The target is a DUF424 domain-containing protein from unclassified Candidatus Micrarchaeota.

Target sequence: MFCRVHERFEADGSVTRVAAVCDAKLLGKKFESGGRVLDLKVHRSFYEGKRASAKEVLELLGGCKSANLVGEKAVACGKKAFGRAPSYKIKGVPVLLVFKA

Starting minibinder sequence: GSKSRMSKKDKAKLREVELAAYPFLGKSVSKKEFNKLSLKEQKRVLIEEMVEQVKDQLPELAKLILRVLNGEIPDPEVEKSFDEFYEEFMAAQ

Predicted structure:
Amino acid sequence: MFCRVHERFEADGSVTRVAAVCDAKLLGKKFESGGRVLDLKVHRSFYEGKRASAKEVLELLGGCKSANLVGEKAVACGKKAFGRAPSYKIKGVPVLLVFKA
Amino acid sequence: GSKSRMSKKDKAKLREVELAAYPFLGKSVSKKEFNKLSLKEQKRVLIEEMVEQVKDQLPELAKLILRVLNGEIPDPEVEKSFDEFYEEFMAAQ
């Protein structure tokens, strides 16, 4: 898998952290189905930070409040880290957006 | 009823949604069609598609986002957040 953390330093001194995780085989591809578009060619850099194992992804997700996860391996990690959350598919590719309470 | 304005908690959640939903363009337009739109229309398309990605998990927040986008709730902080989201999206293209 590939992963990247997006950070935004807020004016009040807090940090918003969002994990982006994608199965490596999906990067550079585009998926369209049911009026939804997932363009991993245009948005490659959103996910492609470093190569990571499932263990490394789970550790990363433990430090983030929210996540964007694409692919079977990435979504499985997201469900393990954040509990059962509904995922959907775009042309058979599972996608999971998670927001921690 | 729905809320009449976004709280600090709602605004913080909006920022998380913006960062998490960032790469998704929904059902609306191709890249060619998007690039032909005006600045105002491009912002609207991106915010509406962000809402489509999260409305099932965060239905009340989704309603508030759309009310600000449609001018029903004047909220300069949220409008600035939309501008920053648009600028970050365009820089990544």
């Amino acid at each position: 898998m590939f992963c990247r953390v997006h950070e935004r330093f807020e004016a009040d001194g807090s940090v918003t952290r969002v994990a982006a995780v994608c199965d490596a085989k999906l990067l550079g591809k585009k998926f369209e189905s049911g009026g939804r578009v997932l363009d991993l060619k245009v948005h490659r850099s959103f996910y492609e930070g470093k190569r990571a194992s499932a263990k490394e992804v789970l550790e990363l997700l433990g430090g983030c409040k929210s996540a964007n996860l694409v692919g079977e391996k990435a979504v499985a990690c997201g469900k393990k880290a954040f509990g059962r959350a509904p995922s959907y598919k775009i042309k058979g590719v599972p996608v999971l957006l998670v927001f921690k309470a | 009823g729905s809320k009449s304005r976004m709280s600090k908690k709602d605004k913080a959640k909006l920022r998380e949604v913006e960062l998490a939903a960032y790469p998704f363009l929904g059902k609306s337009v191709s890249k060619k069609e998007f690039n032909k739109l005006s600045l105002k229309e491009q912002k609207r398309v991106l915010i509406e598609e962000m809402v489509e990605q999260v409305k099932d998990q965060l239905p009340e927040l989704a309603k508030l986002i759309l009310r600000v986008l449609n001018g029903e709730i004047p909220d300069p902080e949220v409008e600035k957040s939309f501008d920053e989201f648009y600028e970050e999206f365009m820089a990544a293209q």

All structures and binding effects described here are computed, and none has been measured.

What happens when Y22G strips a side chain from the binder's first helix? Predicted binding is weaker than for the starting design, which remains the reference. The tyrosine rests against the target's F46, whereas glycine only grazes target H43. The binder also shifts, and its L19 loses contact with target R8 and T16. Glycine makes helices more flexible, which may matter more here than the missing ring.

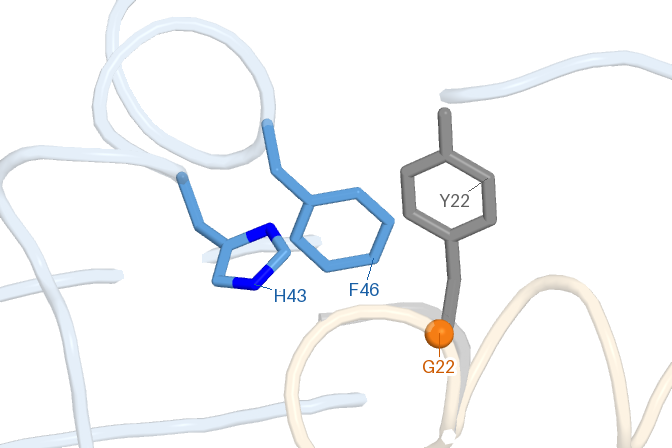
Y22G beside target H43 and F46, with the old side chain in gray, the new residue in orange and target residues in blue. Here and below, any dashes link polar atoms that lie close in one sampled model; the discussion ignores those that don't recur across predictions.

How does the binder fare with K27M+V54H? It ranks far worse, and no reliable complex can be modelled. In the reference, the binder's loop residue K27 lies against target G35, and V54, in its third helix, meets target F99. A larger, polar histidine may suit that aromatic surface poorly, although the two substitutions cannot be judged separately.

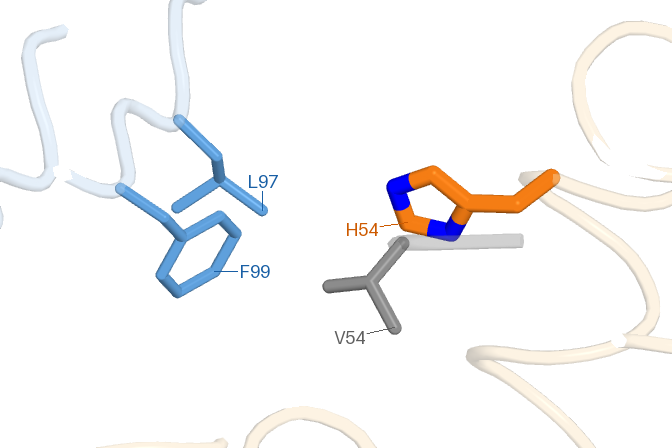
V54H laid onto the reference pose, with target L97 and F99.

Does the first helix accept L19H+Y22F? Predicted affinity decreases sharply, leaving the binder's placement uncertain. Binder L19 normally fits against target R8, T16 and V18, while Y22 leans on target F46. Phenylalanine removes only a hydroxyl, so exchanging leucine for a polar ring is the likelier cause, though this candidate does not isolate it.

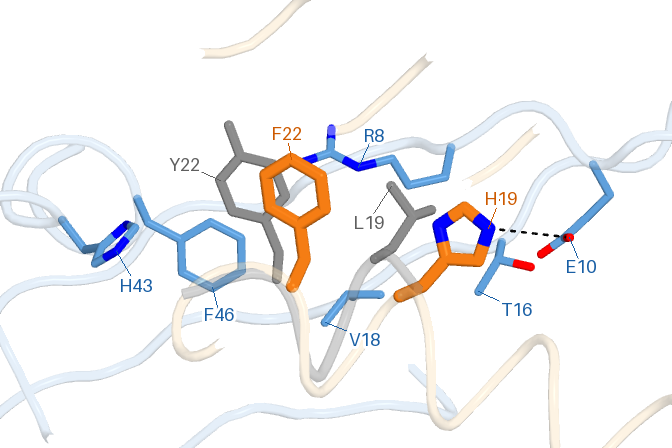
L19H+Y22F near target R8, T16, V18, H43 and F46.

What about P23I+L25K+A92M? This candidate is predicted to bind much more weakly, with no dependable bound structure. Of the three binder residues, P23 does the most in the reference: it nestles against target H43 and F46, and its backbone hydrogen bonds to that histidine. L25, in a loop, has no lasting contact, and A92, in the fifth helix, just brushes target V42. Proline's compact shape may be hard to replace.

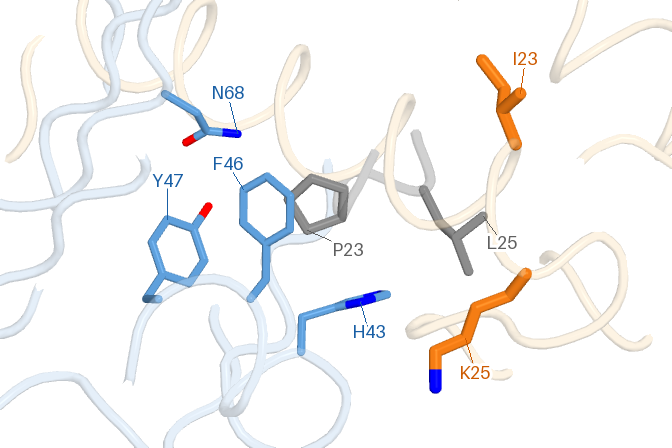
P23I+L25K overlaid on the reference pose, with target H43, F46, Y47 and N68.

What does F24L+K27Q do at the end of the first helix and in the following loop? Predicted binding is stronger, and this becomes the reference. Leucine keeps the phenylalanine's contacts with target N68, V95 and L97 but gives up L38. Glutamine lies against target R36, where lysine touched G35. A few contacts disappear elsewhere, including the backbone hydrogen bond of binder P23, so the contacts alone do not explain the gain.

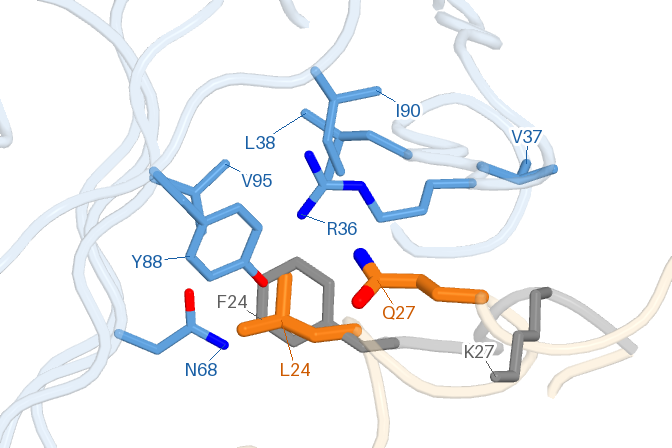
F24L+K27Q with target R36, V37, L38, N68 and V95.

And if position 22 takes a leucine, Y22L? Predicted affinity increases, so the substitution is carried forward. In the reference, tyrosine covers target H43 and F46, while leucine scarcely reaches H43. The ring's contacts therefore appear dispensable. Leucine favors helices and glycine does not, which could explain why two residues with similarly faint contacts give opposite results.

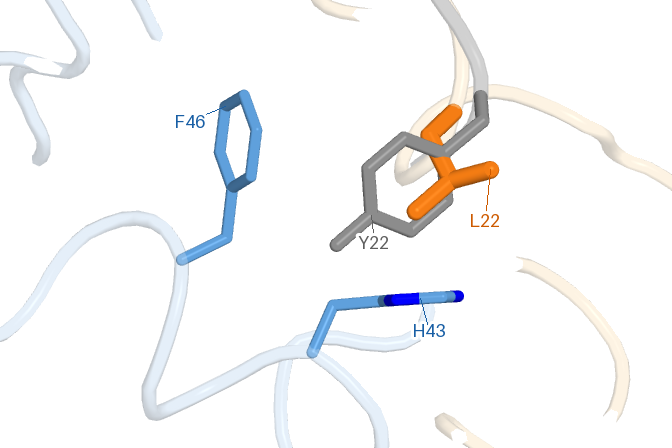
Y22L next to target H43 and F46.

How does A20Y affect the design? It ranks far worse and yields no convincing complex. Binder A20 sits against target V18 and F99, with its backbone hydrogen bonded to target N68. Where a helix comes this close to its partner, there is probably room for a methyl group but not for an aromatic ring.

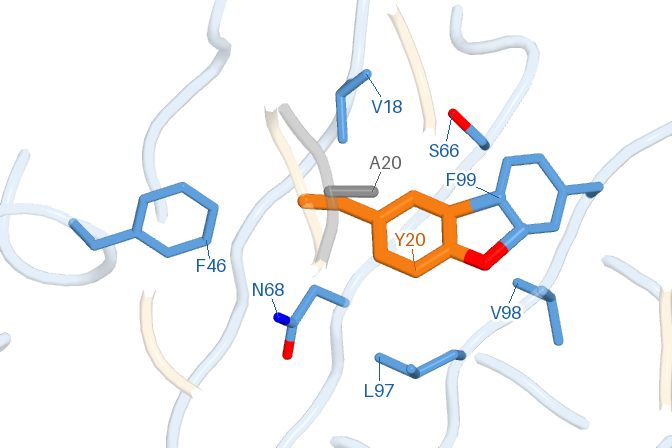
A20Y among target V18, F46, S66, N68, L97 and F99.

Where does L24F+E49D+Q53I leave the binder? Predicted affinity is about the same, and the reference stays. The restored phenylalanine adds target L38 to the contacts with V95 and L97. In the third helix, isoleucine gives up glutamine's hydrogen bond to target Y88 and settles on target F99, while neither acid at binder position 49 engages the target steadily. Gains and losses may cancel, or each may be small.

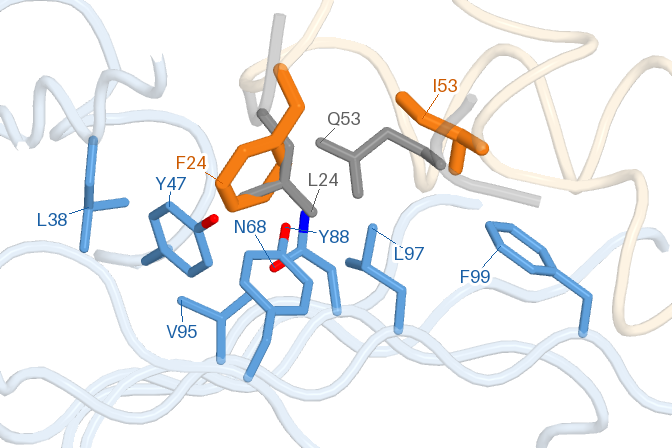
L24F+Q53I with target L38, Y88, V95, L97 and F99.

What follows from E16Q+A20N+P23L, all along one face of the first helix? Predicted binding is much weaker, and the bound arrangement is unresolved. In the reference, E16 hydrogen bonds to target S66, A20 tucks against target V18 and F99, and P23 meets target H43, F46 and Y47. Crowding at binder position 20 or the loss of proline would fit earlier candidates, but no substitution can be singled out.

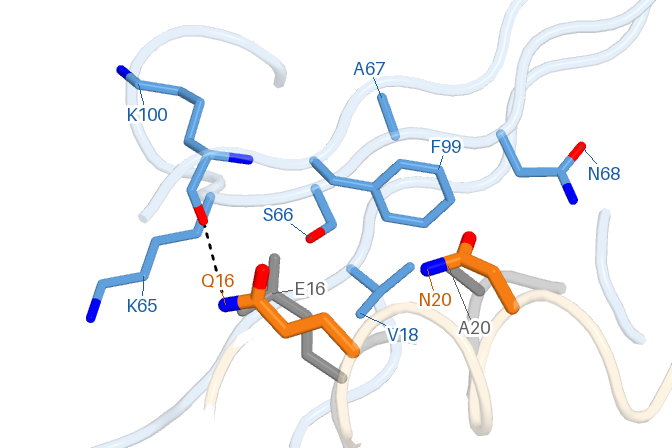
E16Q+A20N near target V18, S66, N68 and F99.

How does V17Q+Q57L+A92W compare? It is predicted to bind far more weakly, without a trustworthy pose. Binder V17 normally touches target F99, and Q57, in the third helix, hydrogen bonds to the target backbone at L97 and F99. The candidate makes the first polar and leaves the second unable to form those bonds, and either could be costly. Tryptophan also adds bulk where binder A92 only skims target V42 and H43.

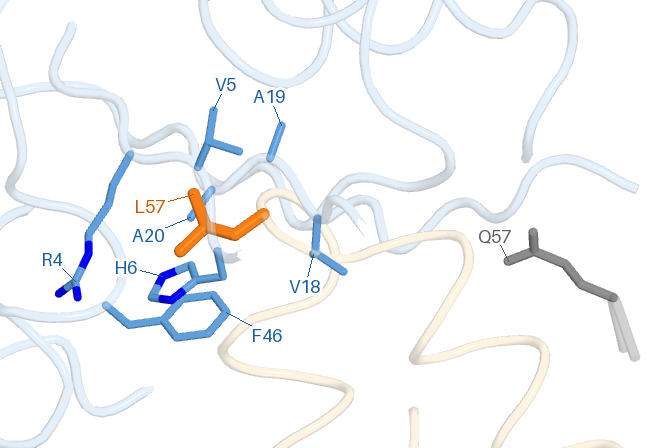
Q57L placed on the reference pose, with target R4, V5, H6, V18 and F46.

What is the effect of V17I+L19Y? Predicted affinity decreases greatly. Isoleucine keeps valine's contact with target F99. Tyrosine retains leucine's contacts with target R8 and V18 and adds a hydrogen bond to R8, but no longer meets H6. These modest differences do not account for so large a drop, though the bigger side chains may strain the fit. An added hydrogen bond is no guarantee of a better design.

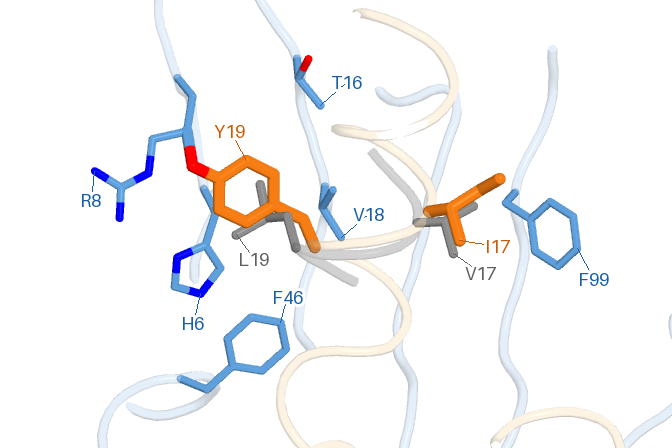
V17I+L19Y with target H6, R8, V18 and F99.

How does the binder respond to R15L+L19V+A92R? It is predicted to bind more tightly, and all three substitutions enter the reference. Position 15 trades a salt bridge with target E10 for nonpolar contact with target R8 and T16. Valine at 19 still reaches target H6, R8 and V18, and binder K8 gains a salt bridge to target D12. Binder R92, unlike the lightly engaged alanine, brings a positive charge near target R8. A better fit of the first helix may outweigh that repulsion, but the credit cannot be divided.

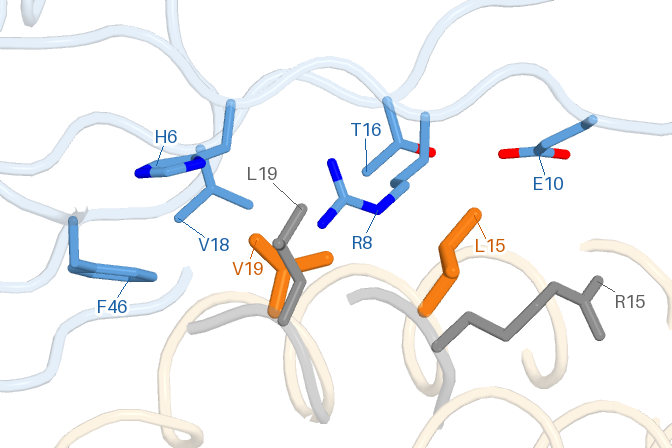
R15L+L19V beside target H6, R8, E10, T16 and V18.

What if charges are rearranged by K8R+L15E+E88Q? The candidate ranks worse. Glutamate at 15 forms a salt bridge with target R8, replacing leucine's packing against R8 and T16. However, arginine at binder position 8 loses lysine's salt bridge to target D12, and glutamine at 88 loses the fifth helix's salt bridge to target R8. The new charge pair seems not to repay what is given up.

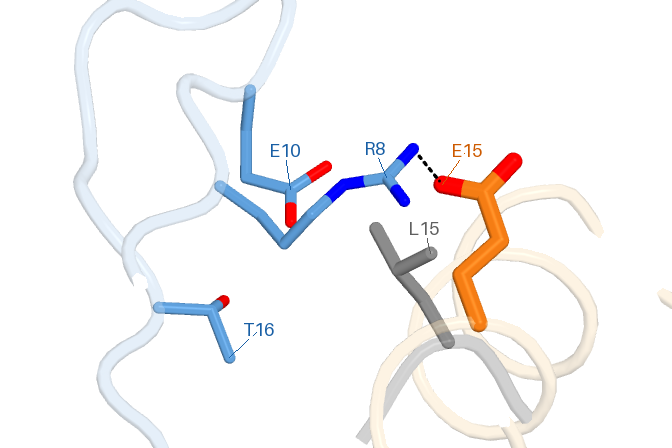
L15E with target R8, E10 and T16.

Does A12R+V19L+L22Q suit the first helix? Predicted binding is far weaker, with no reliable placement on the target. In the reference, A12 lightly touches target E10 and T16, V19 sits against target H6, R8 and V18, and L22 grazes target H43. Leucine at 19 is tolerated in earlier references, so the trouble may lie in the other substitutions or in the combination.

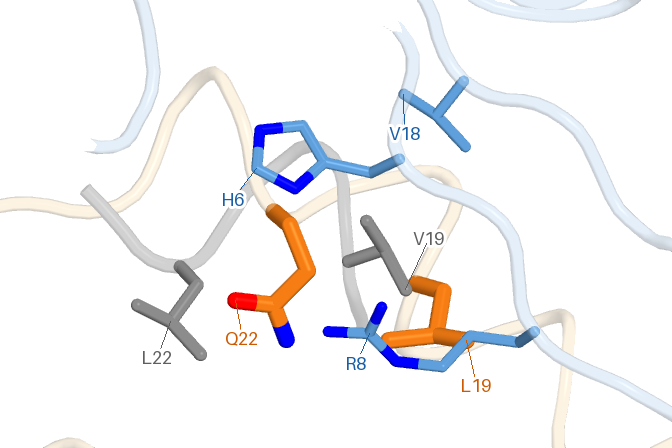
V19L+L22Q superimposed on the reference pose, with target H6, R8 and V18.

What does L22R do on its own? Predicted affinity decreases. Where leucine only brushes target H43, arginine reaches target F46, but it also carries a positive charge toward target R8. Binder L15 meanwhile loses its contacts with target R8 and T16. Repulsion may be disturbing that patch, even though binder R92 no longer lies close to the target's arginine.

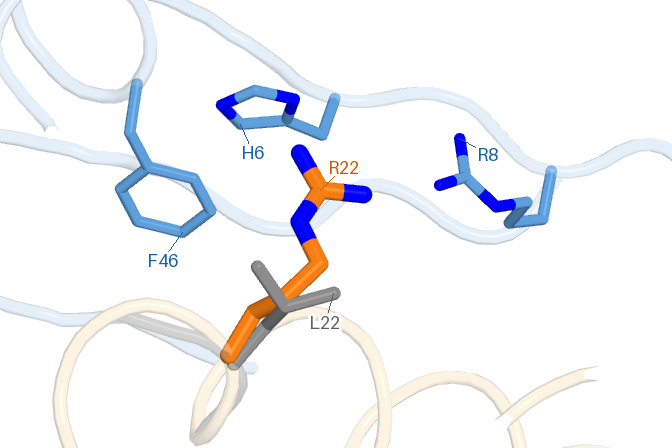
L22R near target H6, R8 and F46.

How does A12K+L24F+R92S rank? It comes out roughly level with the reference and is not carried forward. Lysine turns alanine's faint contacts into a salt bridge with target E10 and hydrogen bonds to target T16 and the V15 backbone. Phenylalanine again adds target L38, and serine removes the like charge near target R8. Binder Q53 loses its hydrogen bond to target Y88, but the contacts do not clearly explain why these apparent gains leave the prediction unchanged.

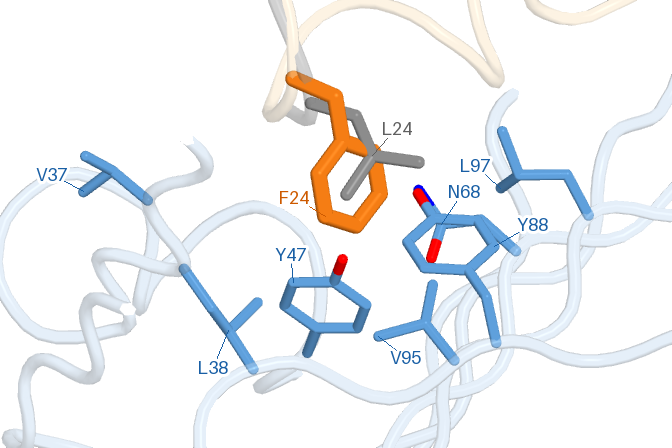
L24F among target V37, L38, Y88, V95 and L97.

What comes of L22E+V54S? The candidate is predicted to bind much more weakly, and its pose is uncertain. Binder V54 normally rests on target F99, which a small, polar serine would probably cover poorly. Glutamate also puts a charge where binder L22 skims target H43, so either substitution may contribute.

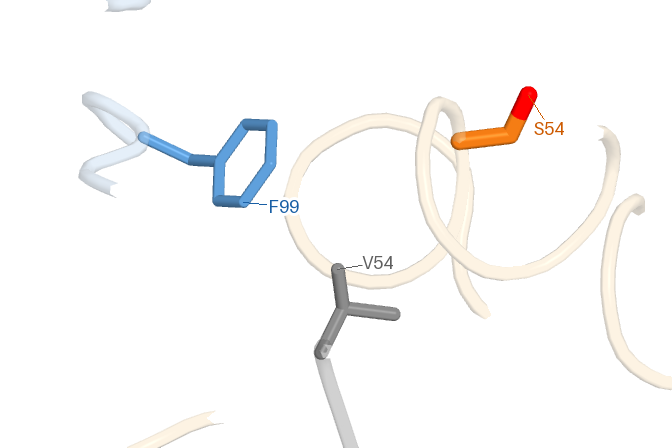
V54S laid over the reference pose, with target F99.

The best design overall carries R15L+L19V+Y22L+F24L+K27Q+A92R. It ranks far better than the start, and its interface is predicted with confidence.

Its sequence: GSKSRMSKKDKAKLLEVEVAALPLLGQSVSKKEFNKLSLKEQKRVLIEEMVEQVKDQLPELAKLILRVLNGEIPDPEVEKSFDEFYEEFMARQ

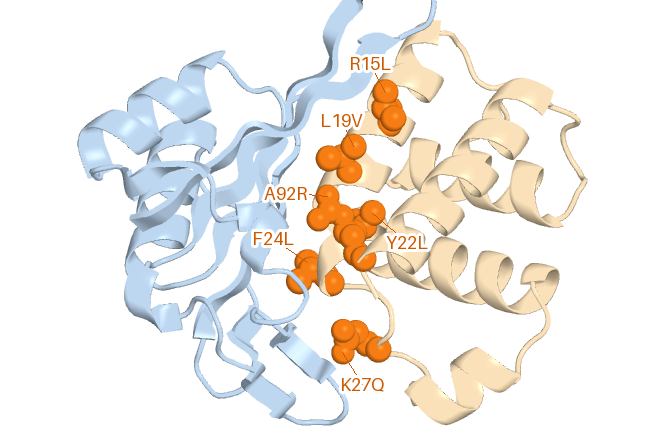
The whole final complex, with the target in pale blue, the binder in pale orange and side chains that differ from the start as orange spheres.

What, then, does this target want from a binder? The predictions favor compact, nonpolar side chains along the first helix: valine at 19 against target H6, R8 and V18, alanine at 20 by target N68 and F99, and proline at 23 against target H43, F46 and Y47. Leucine at 15 suits target R8 and T16, and either leucine or phenylalanine at 24 appears to serve for target V95 and L97. Binder V17, V54 and L58 gather around target F99. At binder position 22, leucine is preferred to tyrosine, glycine or arginine despite making little contact.

Around this core, the favored design keeps polar partners. Binder E16 hydrogen bonds to target S66 and Q53 to target Y88, while binder K13, Q27 and Q57 bond to the target's backbone. Salt bridges join binder K8 to target D12 and binder E88 to target R8.

The clearest things to avoid, according to the predictions, are a bulky ring at binder position 20 and glycine or arginine at 22. Rings at 19, polar residues at 17 or 54, and replacements for P23 or Q57 also look unfavorable, although those warnings rest on candidates with several substitutions at once.